Engineer: The target is a YCII-related domain-containing protein: MFIVTITYTQPIEAIEARTVEHRAWLDQHVASGLIIAAGPMVPRTGGILVVRSGGTKEELETLLKDDPFQVHGLADYTVTEFKAGKLNAALAEFA

The starting binder is a nanobody: EVQLVESGGGLVQAGGSLRLSCVASGITISKVLAAWYRQPPGNERDWVATIFGSMKFYADSVKGRFTVSRDNAKNTLYLQMNSLEPEDTATYYCWDEKNNIWGQGTLVTVSS

This is the structural model for those sequences.
Amino acid sequence: MFIVTITYTQPIEAIEARTVEHRAWLDQHVASGLIIAAGPMVPRTGGILVVRSGGTKEELETLLKDDPFQVHGLADYTVTEFKAGKLNAALAEFA
Amino acid sequence: EVQLVESGGGLVQAGGSLRLSCVASGITISKVLAAWYRQPPGNERDWVATIFGSMKFYADSVKGRFTVSRDNAKNTLYLQMNSLEPEDTATYYCWDEKNNIWGQGTLVTVSS
Repeated sequence: MFIVTITYTQPIEAIEARTVEHRAWLDQHVASGLIIAAGPMVPRTGGILVVRSGGTKEELETLLKDDPFQVHGLADYTVTEFKAGKLNAALAEFA
Repeated sequence: EVQLVESGGGLVQAGGSLRLSCVASGITISKVLAAWYRQPPGNERDWVATIFGSMKFYADSVKGRFTVSRDNAKNTLYLQMNSLEPEDTATYYCWDEKNNIWGQGTLVTVSS
């Protein structure tokens, strides 16, 4: 499984100009079950994606380049892979 | 210009099989996330399957019956559909995530 940390590198106005596109991109991946959960940080300095297993870190990094926030150079992305050694049964299909 | 063209739909009896094709032009299909969606008559478009690199994911309703694949030489995405059920009746679309482009669709009708 993966955690994607998105850290904004541009002013909030530039982020907000692309938020509708970014959320539409996220919605497709949530619908397909690639993304388990996604949302802004609190406070809003970036975002977090929780991503299912089944691909490589490198494949995920390539796909993330299609995120409108990355296309427009608005944020830095850090991908952390982890093994879900403890997993709630509600998430079993994502392991 | 990016184009996706689906084919291979038709009428099939329940329990039968079909293979759908999606021929891509203007992109290299193996370098993008691609997906199959379906729209049952009178309903919204539902996700079916996704392929990207080594990633293959399926909707619960088609797991074990459908297989997504690609032929890089033909720049073509496939959906192999086995053990078809009447509820699989829909127009099937391929989708290119990178460009947000859809094909025109191909109709699959599964008779009981």

With each chain numbered sequentially, rather than by an antibody scheme, how does the binder sit?

Analyst: Every structure and outcome here is computed, and no binding has been measured. In CDR2, the binder's Phe52 rests on the target's Glu59, Thr62 and Leu63, and Ser54 hydrogen-bonds to that glutamate. Binder Met55 meets target Gly55 and Glu59, while binder Phe57 covers target Leu34 and Arg52. CDR1's Leu33 touches target His29 and Leu63.

In CDR3, Glu97 hydrogen-bonds to target Trp25 and lies against His29 and the similarly charged Asp66, while Trp95 meets target Gln28. From the framework, Tyr37 hydrogen-bonds to that glutamine and Trp47 leans on target Ser32.

Engineer: What does the binder change Phe57Ala do in CDR2?

Analyst: It comes out level in the prediction, so the starting sequence remains the working design. Alanine gives up target Leu34 and only grazes Arg52. However, binder Leu33 reaches target Leu34, and binder Trp47 gains target Ala31 and Gly33, which may compensate.

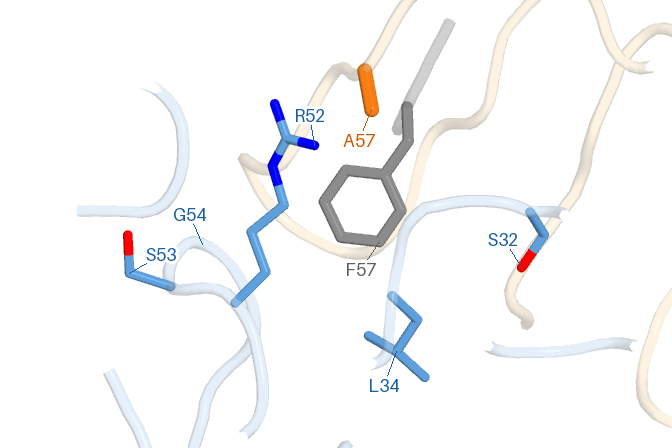
Phe57Ala, with the old side chain gray, the new one orange, and target residues including Leu34 and Arg52 blue. The close-ups each come from a single predicted structure, whose polar contacts are dashed; some don't hold up in repeat predictions, and the text doesn't count them.

Engineer: And Lys56Ile, next door?

Analyst: That is predicted to bind more tightly, and it joins the working design. Lysine has no steady target contact, and isoleucine only brushes target Gly54. Binder Met55 gains target Leu60, so the branched side chain may help indirectly by settling the loop.

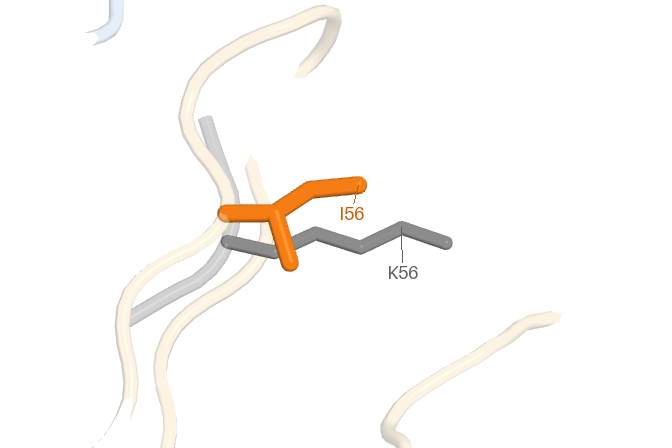
Lys56Ile, with no target residue close enough to draw.

Engineer: With Ile56 in place, how does Phe57Ala fare?

Analyst: This time it comes out behind, so Phe57 stays. The ring covers target Leu34, Arg52 and now Gly54, whereas alanine hardly reaches Arg52. Binder Ser54 also loses its hydrogen bonds to target Glu59. The cost of removing a side chain apparently depends on its neighbours.

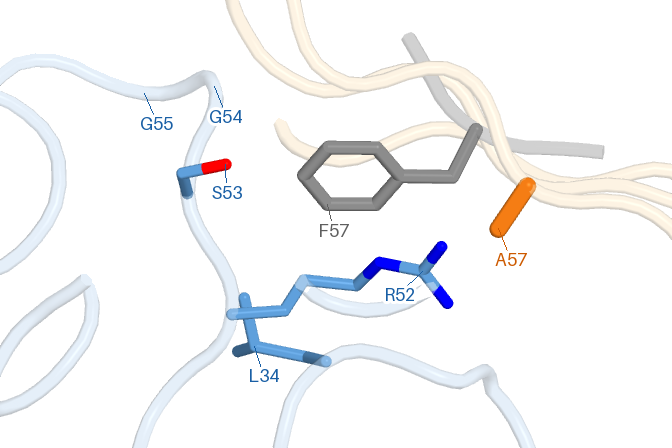
Phe57Ala beside target Leu34, Arg52 and Gly54.

Engineer: What about Gly53Ala, also in CDR2?

Analyst: The prediction is weaker binding, and glycine is kept. Alanine presses against target Glu59, which glycine only skims, so lost contact is no explanation. Perhaps the loop needs a backbone shape that glycine adopts more easily.

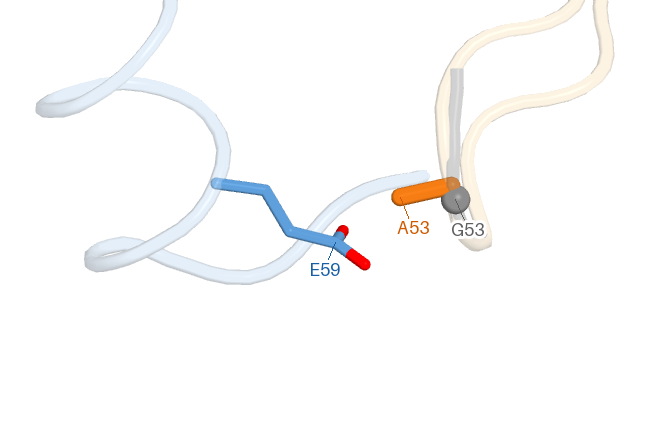
Gly53Ala beside target Glu59.

Engineer: Over in CDR3, what happens with Glu97Tyr?

Analyst: It falls far behind in the prediction and is dropped. In the working design, glutamate hydrogen-bonds to target Trp25 and His29 and lies against Leu63 and Asp66. The tyrosine variant cannot be placed reliably, so poor accommodation of the bulky ring is only a guess.

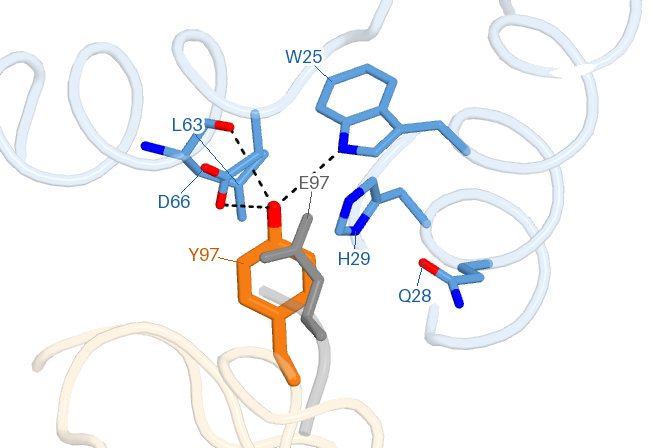
Glu97Tyr with target Trp25, His29, Leu63 and Asp66.

Engineer: How does Met55Phe do in CDR2?

Analyst: It comes out ahead and is carried forward. Methionine touches target Gly55, Glu59 and Leu60. Phenylalanine keeps those and adds target Phe2, Leu34 and Gly54. A broad, flat ring plausibly suits this patch, where hydrophobic side chains lie beside glycines that leave the backbone accessible.

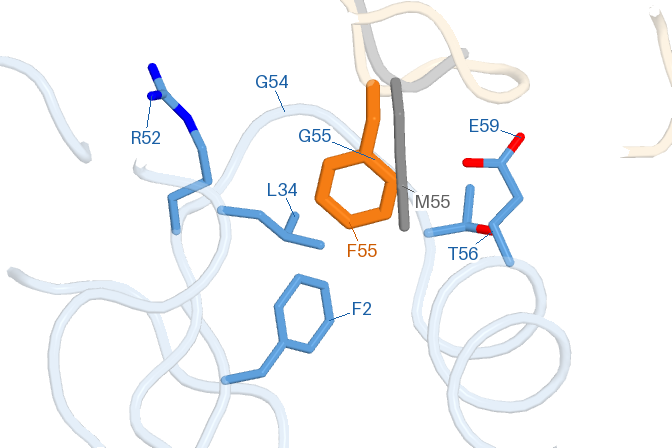
Met55Phe among target Phe2, Leu34, Gly54, Gly55 and Glu59.

Engineer: And Phe52Tyr, in the same loop?

Analyst: It is predicted to be harmless but no improvement, so Phe52 remains. Tyrosine still lies on target Glu59 and Leu63 and hydrogen-bonds to their backbone, though it loses Thr62. The new bonds may only repay the cost of taking the hydroxyl out of water.

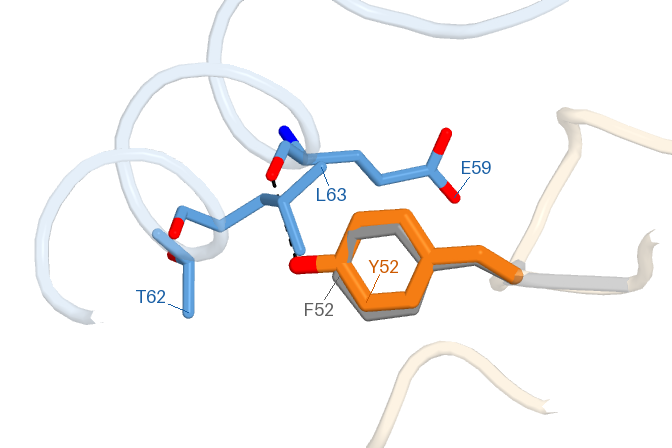
Phe52Tyr beside target Glu59, Thr62 and Leu63.

Engineer: What does the round with Ser54Arg in CDR2 show?

Analyst: Predicted binding is about the same, and serine stays. The backbone hydrogen bond to target Glu59 survives, while the one from serine's side chain goes. Arginine forms no salt bridge in its place, a reminder that nearby opposite charges need not pair.

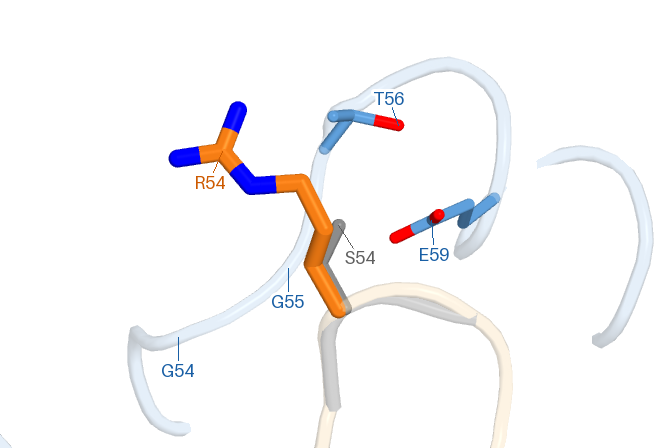
Ser54Arg with target Gly54, Gly55, Thr56 and Glu59.

Engineer: Back at position 57, what about Phe57Asn?

Analyst: Much weaker binding is predicted, so it is set aside. Asparagine hydrogen-bonds to the backbone of target Ser32 but gives up the ring's packing on Ser32, Leu34 and Arg52. Binder Phe55 also loses target Phe2, while gaining Arg52. A polar bond seems a poor exchange for that coverage.

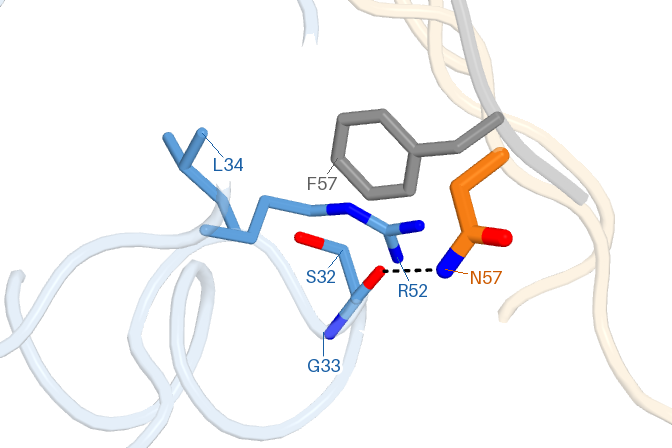
Phe57Asn beside target Ser32, Gly33, Leu34 and Arg52.

Engineer: And Thr50Glu, earlier in CDR2?

Analyst: That is predicted to be very harmful, and threonine is retained. Thr50 only just reaches target Ser32, and the glutamate variant has no dependable placement. The contacts don't settle why, though a longer, charged side chain may be hard to bury there.

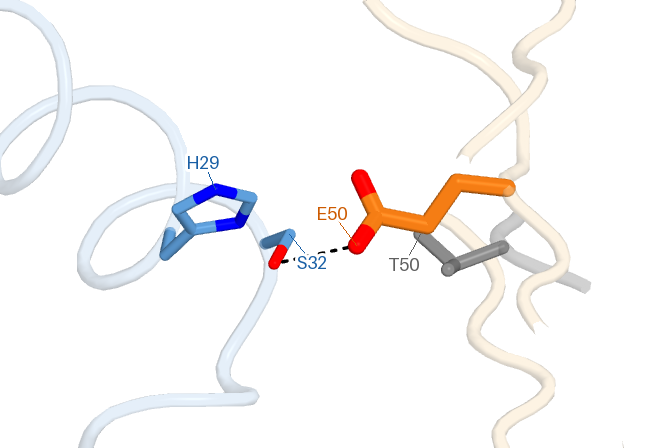
Thr50Glu near target His29 and Ser32.

Engineer: How does Phe52Ser compare with the working design?

Analyst: It comes out far behind and is discarded. The ring spans target Glu59, Thr62 and Leu63, while serine scarcely reaches that helix. Farther away, binder Tyr37 loses its hydrogen bond to target Gln28, suggesting that removing the ring disturbs the wider interface.

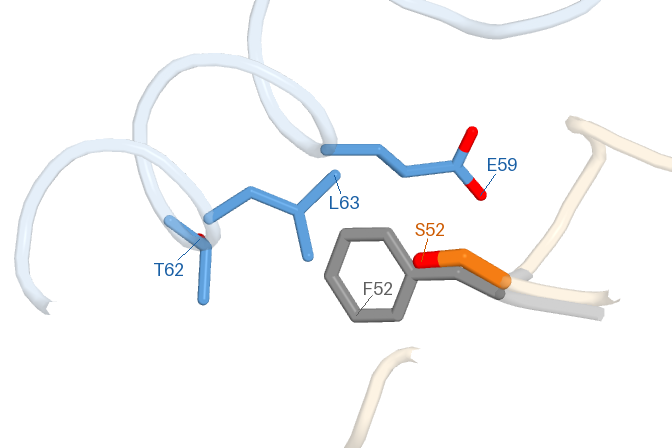
Phe52Ser with target Glu59, Thr62 and Leu63.

Engineer: What does Glu97Gln do in CDR3?

Analyst: Tighter binding is predicted, and the working design takes it on. Glutamate hydrogen-bonds to target Trp25 but sits near the negative Asp66. Glutamine, similar in size and neutral, bonds to target Gln28 and His29 instead, so relief of repulsion is a likely contributor. Binder Trp47 and Thr50 also gain hydrogen bonds to the backbone of target Ser32, although binder Tyr37 loses its bond to target Gln28.

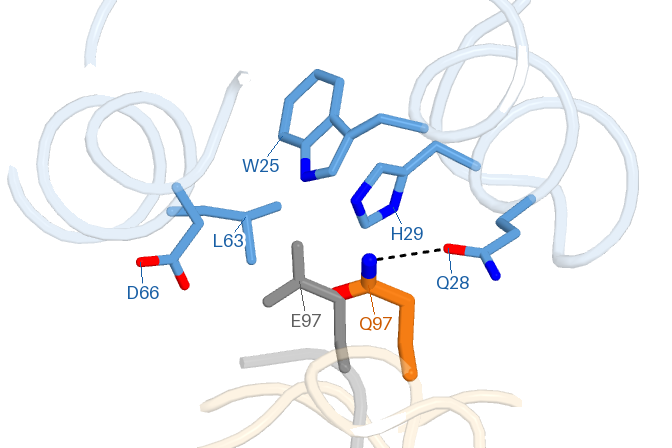
Glu97Gln among target Trp25, Gln28, His29 and Asp66.

Engineer: And Phe57Trp in CDR2?

Analyst: It is predicted to bind much more weakly, so phenylalanine stays. Tryptophan keeps the contacts with target Gly33, Leu34 and Arg52 and adds a hydrogen bond to the backbone of Ser32. But binder Trp47 loses its hold on that serine, and binder Leu33 leaves target Leu63. The larger ring may displace its neighbours.

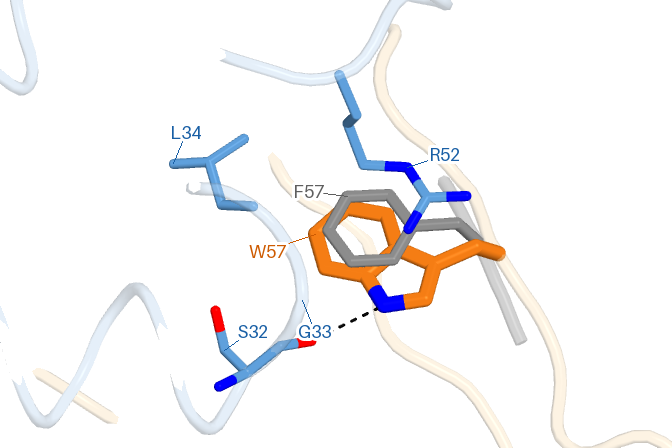
Phe57Trp beside target Ser32, Gly33, Leu34 and Arg52.

Engineer: What about Phe52Asn?

Analyst: The prediction puts it behind, and it is not kept. Phenylalanine rests on target Glu59 and Leu63, while asparagine makes only glancing contact with them. Together with the serine and tyrosine rounds, this suggests the helix favors an aromatic face.

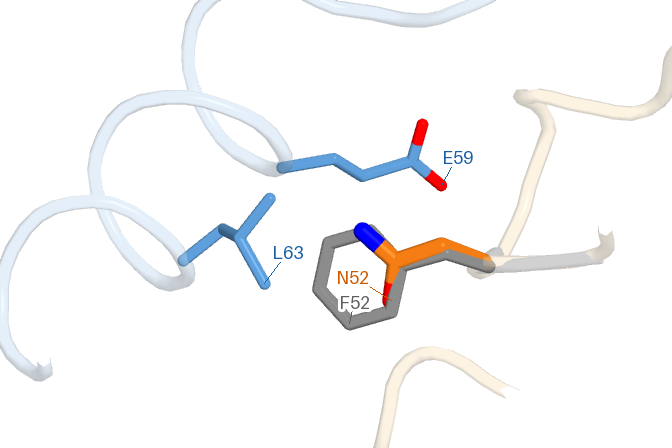
Phe52Asn beside target Glu59 and Leu63.

Engineer: How does Asn100Leu fare in CDR3?

Analyst: It is predicted to be harmful, so Asn100 remains. Asparagine hydrogen-bonds to target Gln28. Leucine is similar in size but has no polar group on its side chain and hardly meets the glutamine, so the missing bond probably matters.

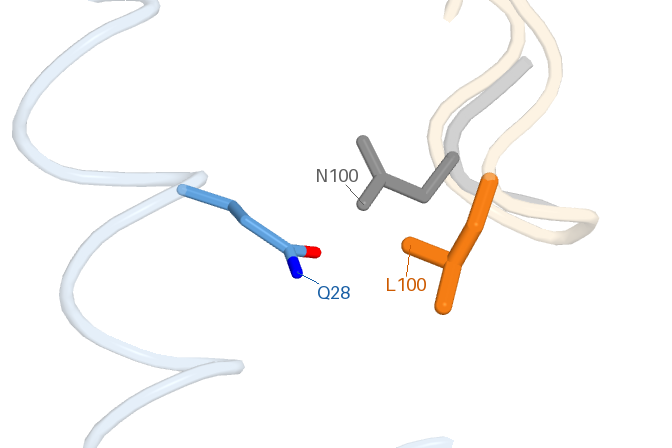
Asn100Leu beside target Gln28.

Engineer: And Tyr58Glu, at the end of CDR2?

Analyst: It comes out ahead in the prediction and is adopted. Neither residue has a steady target contact, so the cause is unclear. Elsewhere, binder Lys63 no longer sits close to the similarly charged target Arg52, binder Asp60 comes against target Glu93, and binder Phe55 loses target Glu59. A better local charge balance is one possibility.

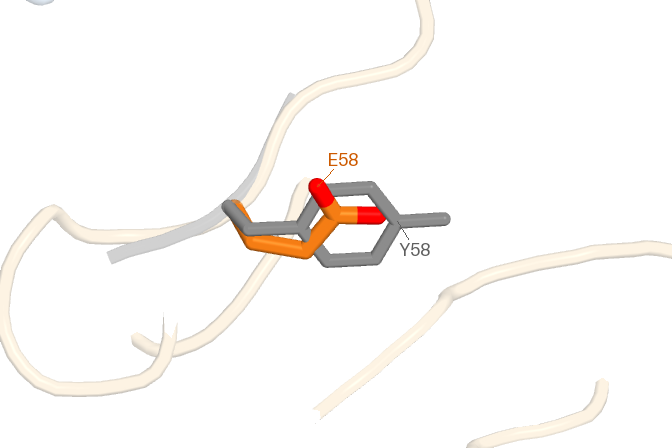
Tyr58Glu, with no target residue near enough to draw.

Engineer: Which design is best overall?

Analyst: The one carrying Met55Phe, Lys56Ile, Tyr58Glu and Glu97Gln, which comes out far ahead of the start and has a confidently predicted interface: EVQLVESGGGLVQAGGSLRLSCVASGITISKVLAAWYRQPPGNERDWVATIFGSFIFEADSVKGRFTVSRDNAKNTLYLQMNSLEPEDTATYYCWDQKNNIWGQGTLVTVSS

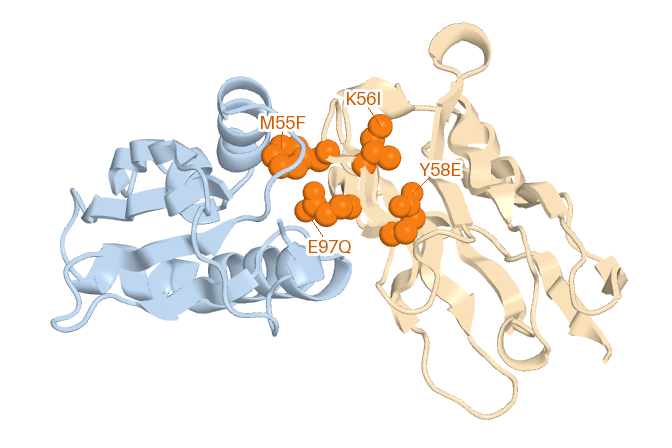
The whole final complex, with the target pale blue, the binder pale orange, and side chains that differ from the start as orange spheres.

Engineer: So what does this target want from a binder?

Analyst: The predictions favor an aromatic CDR2. That means phenylalanine or tyrosine at binder position 52 against target Glu59 and Leu63, phenylalanine at 55 over target Phe2, Leu34 and Leu60, and phenylalanine at 57 on target Leu34 and Arg52. In CDR3 they favor neutral amides, with Gln97 bonding to target Gln28 and His29, and Asn100 to Gln28. Binder Trp47 and Thr50 hold the backbone of target Ser32, while binder Gly53, Ile56 and Glu58 are preferred despite little direct contact.

On the binder, the predictions argue against small polar residues at 52, shrinking or enlarging Phe57, alanine at 53, glutamate at 50 and leucine at 100. At 97 they disfavor both a bulky tyrosine and a negative charge beside the target's Asp66.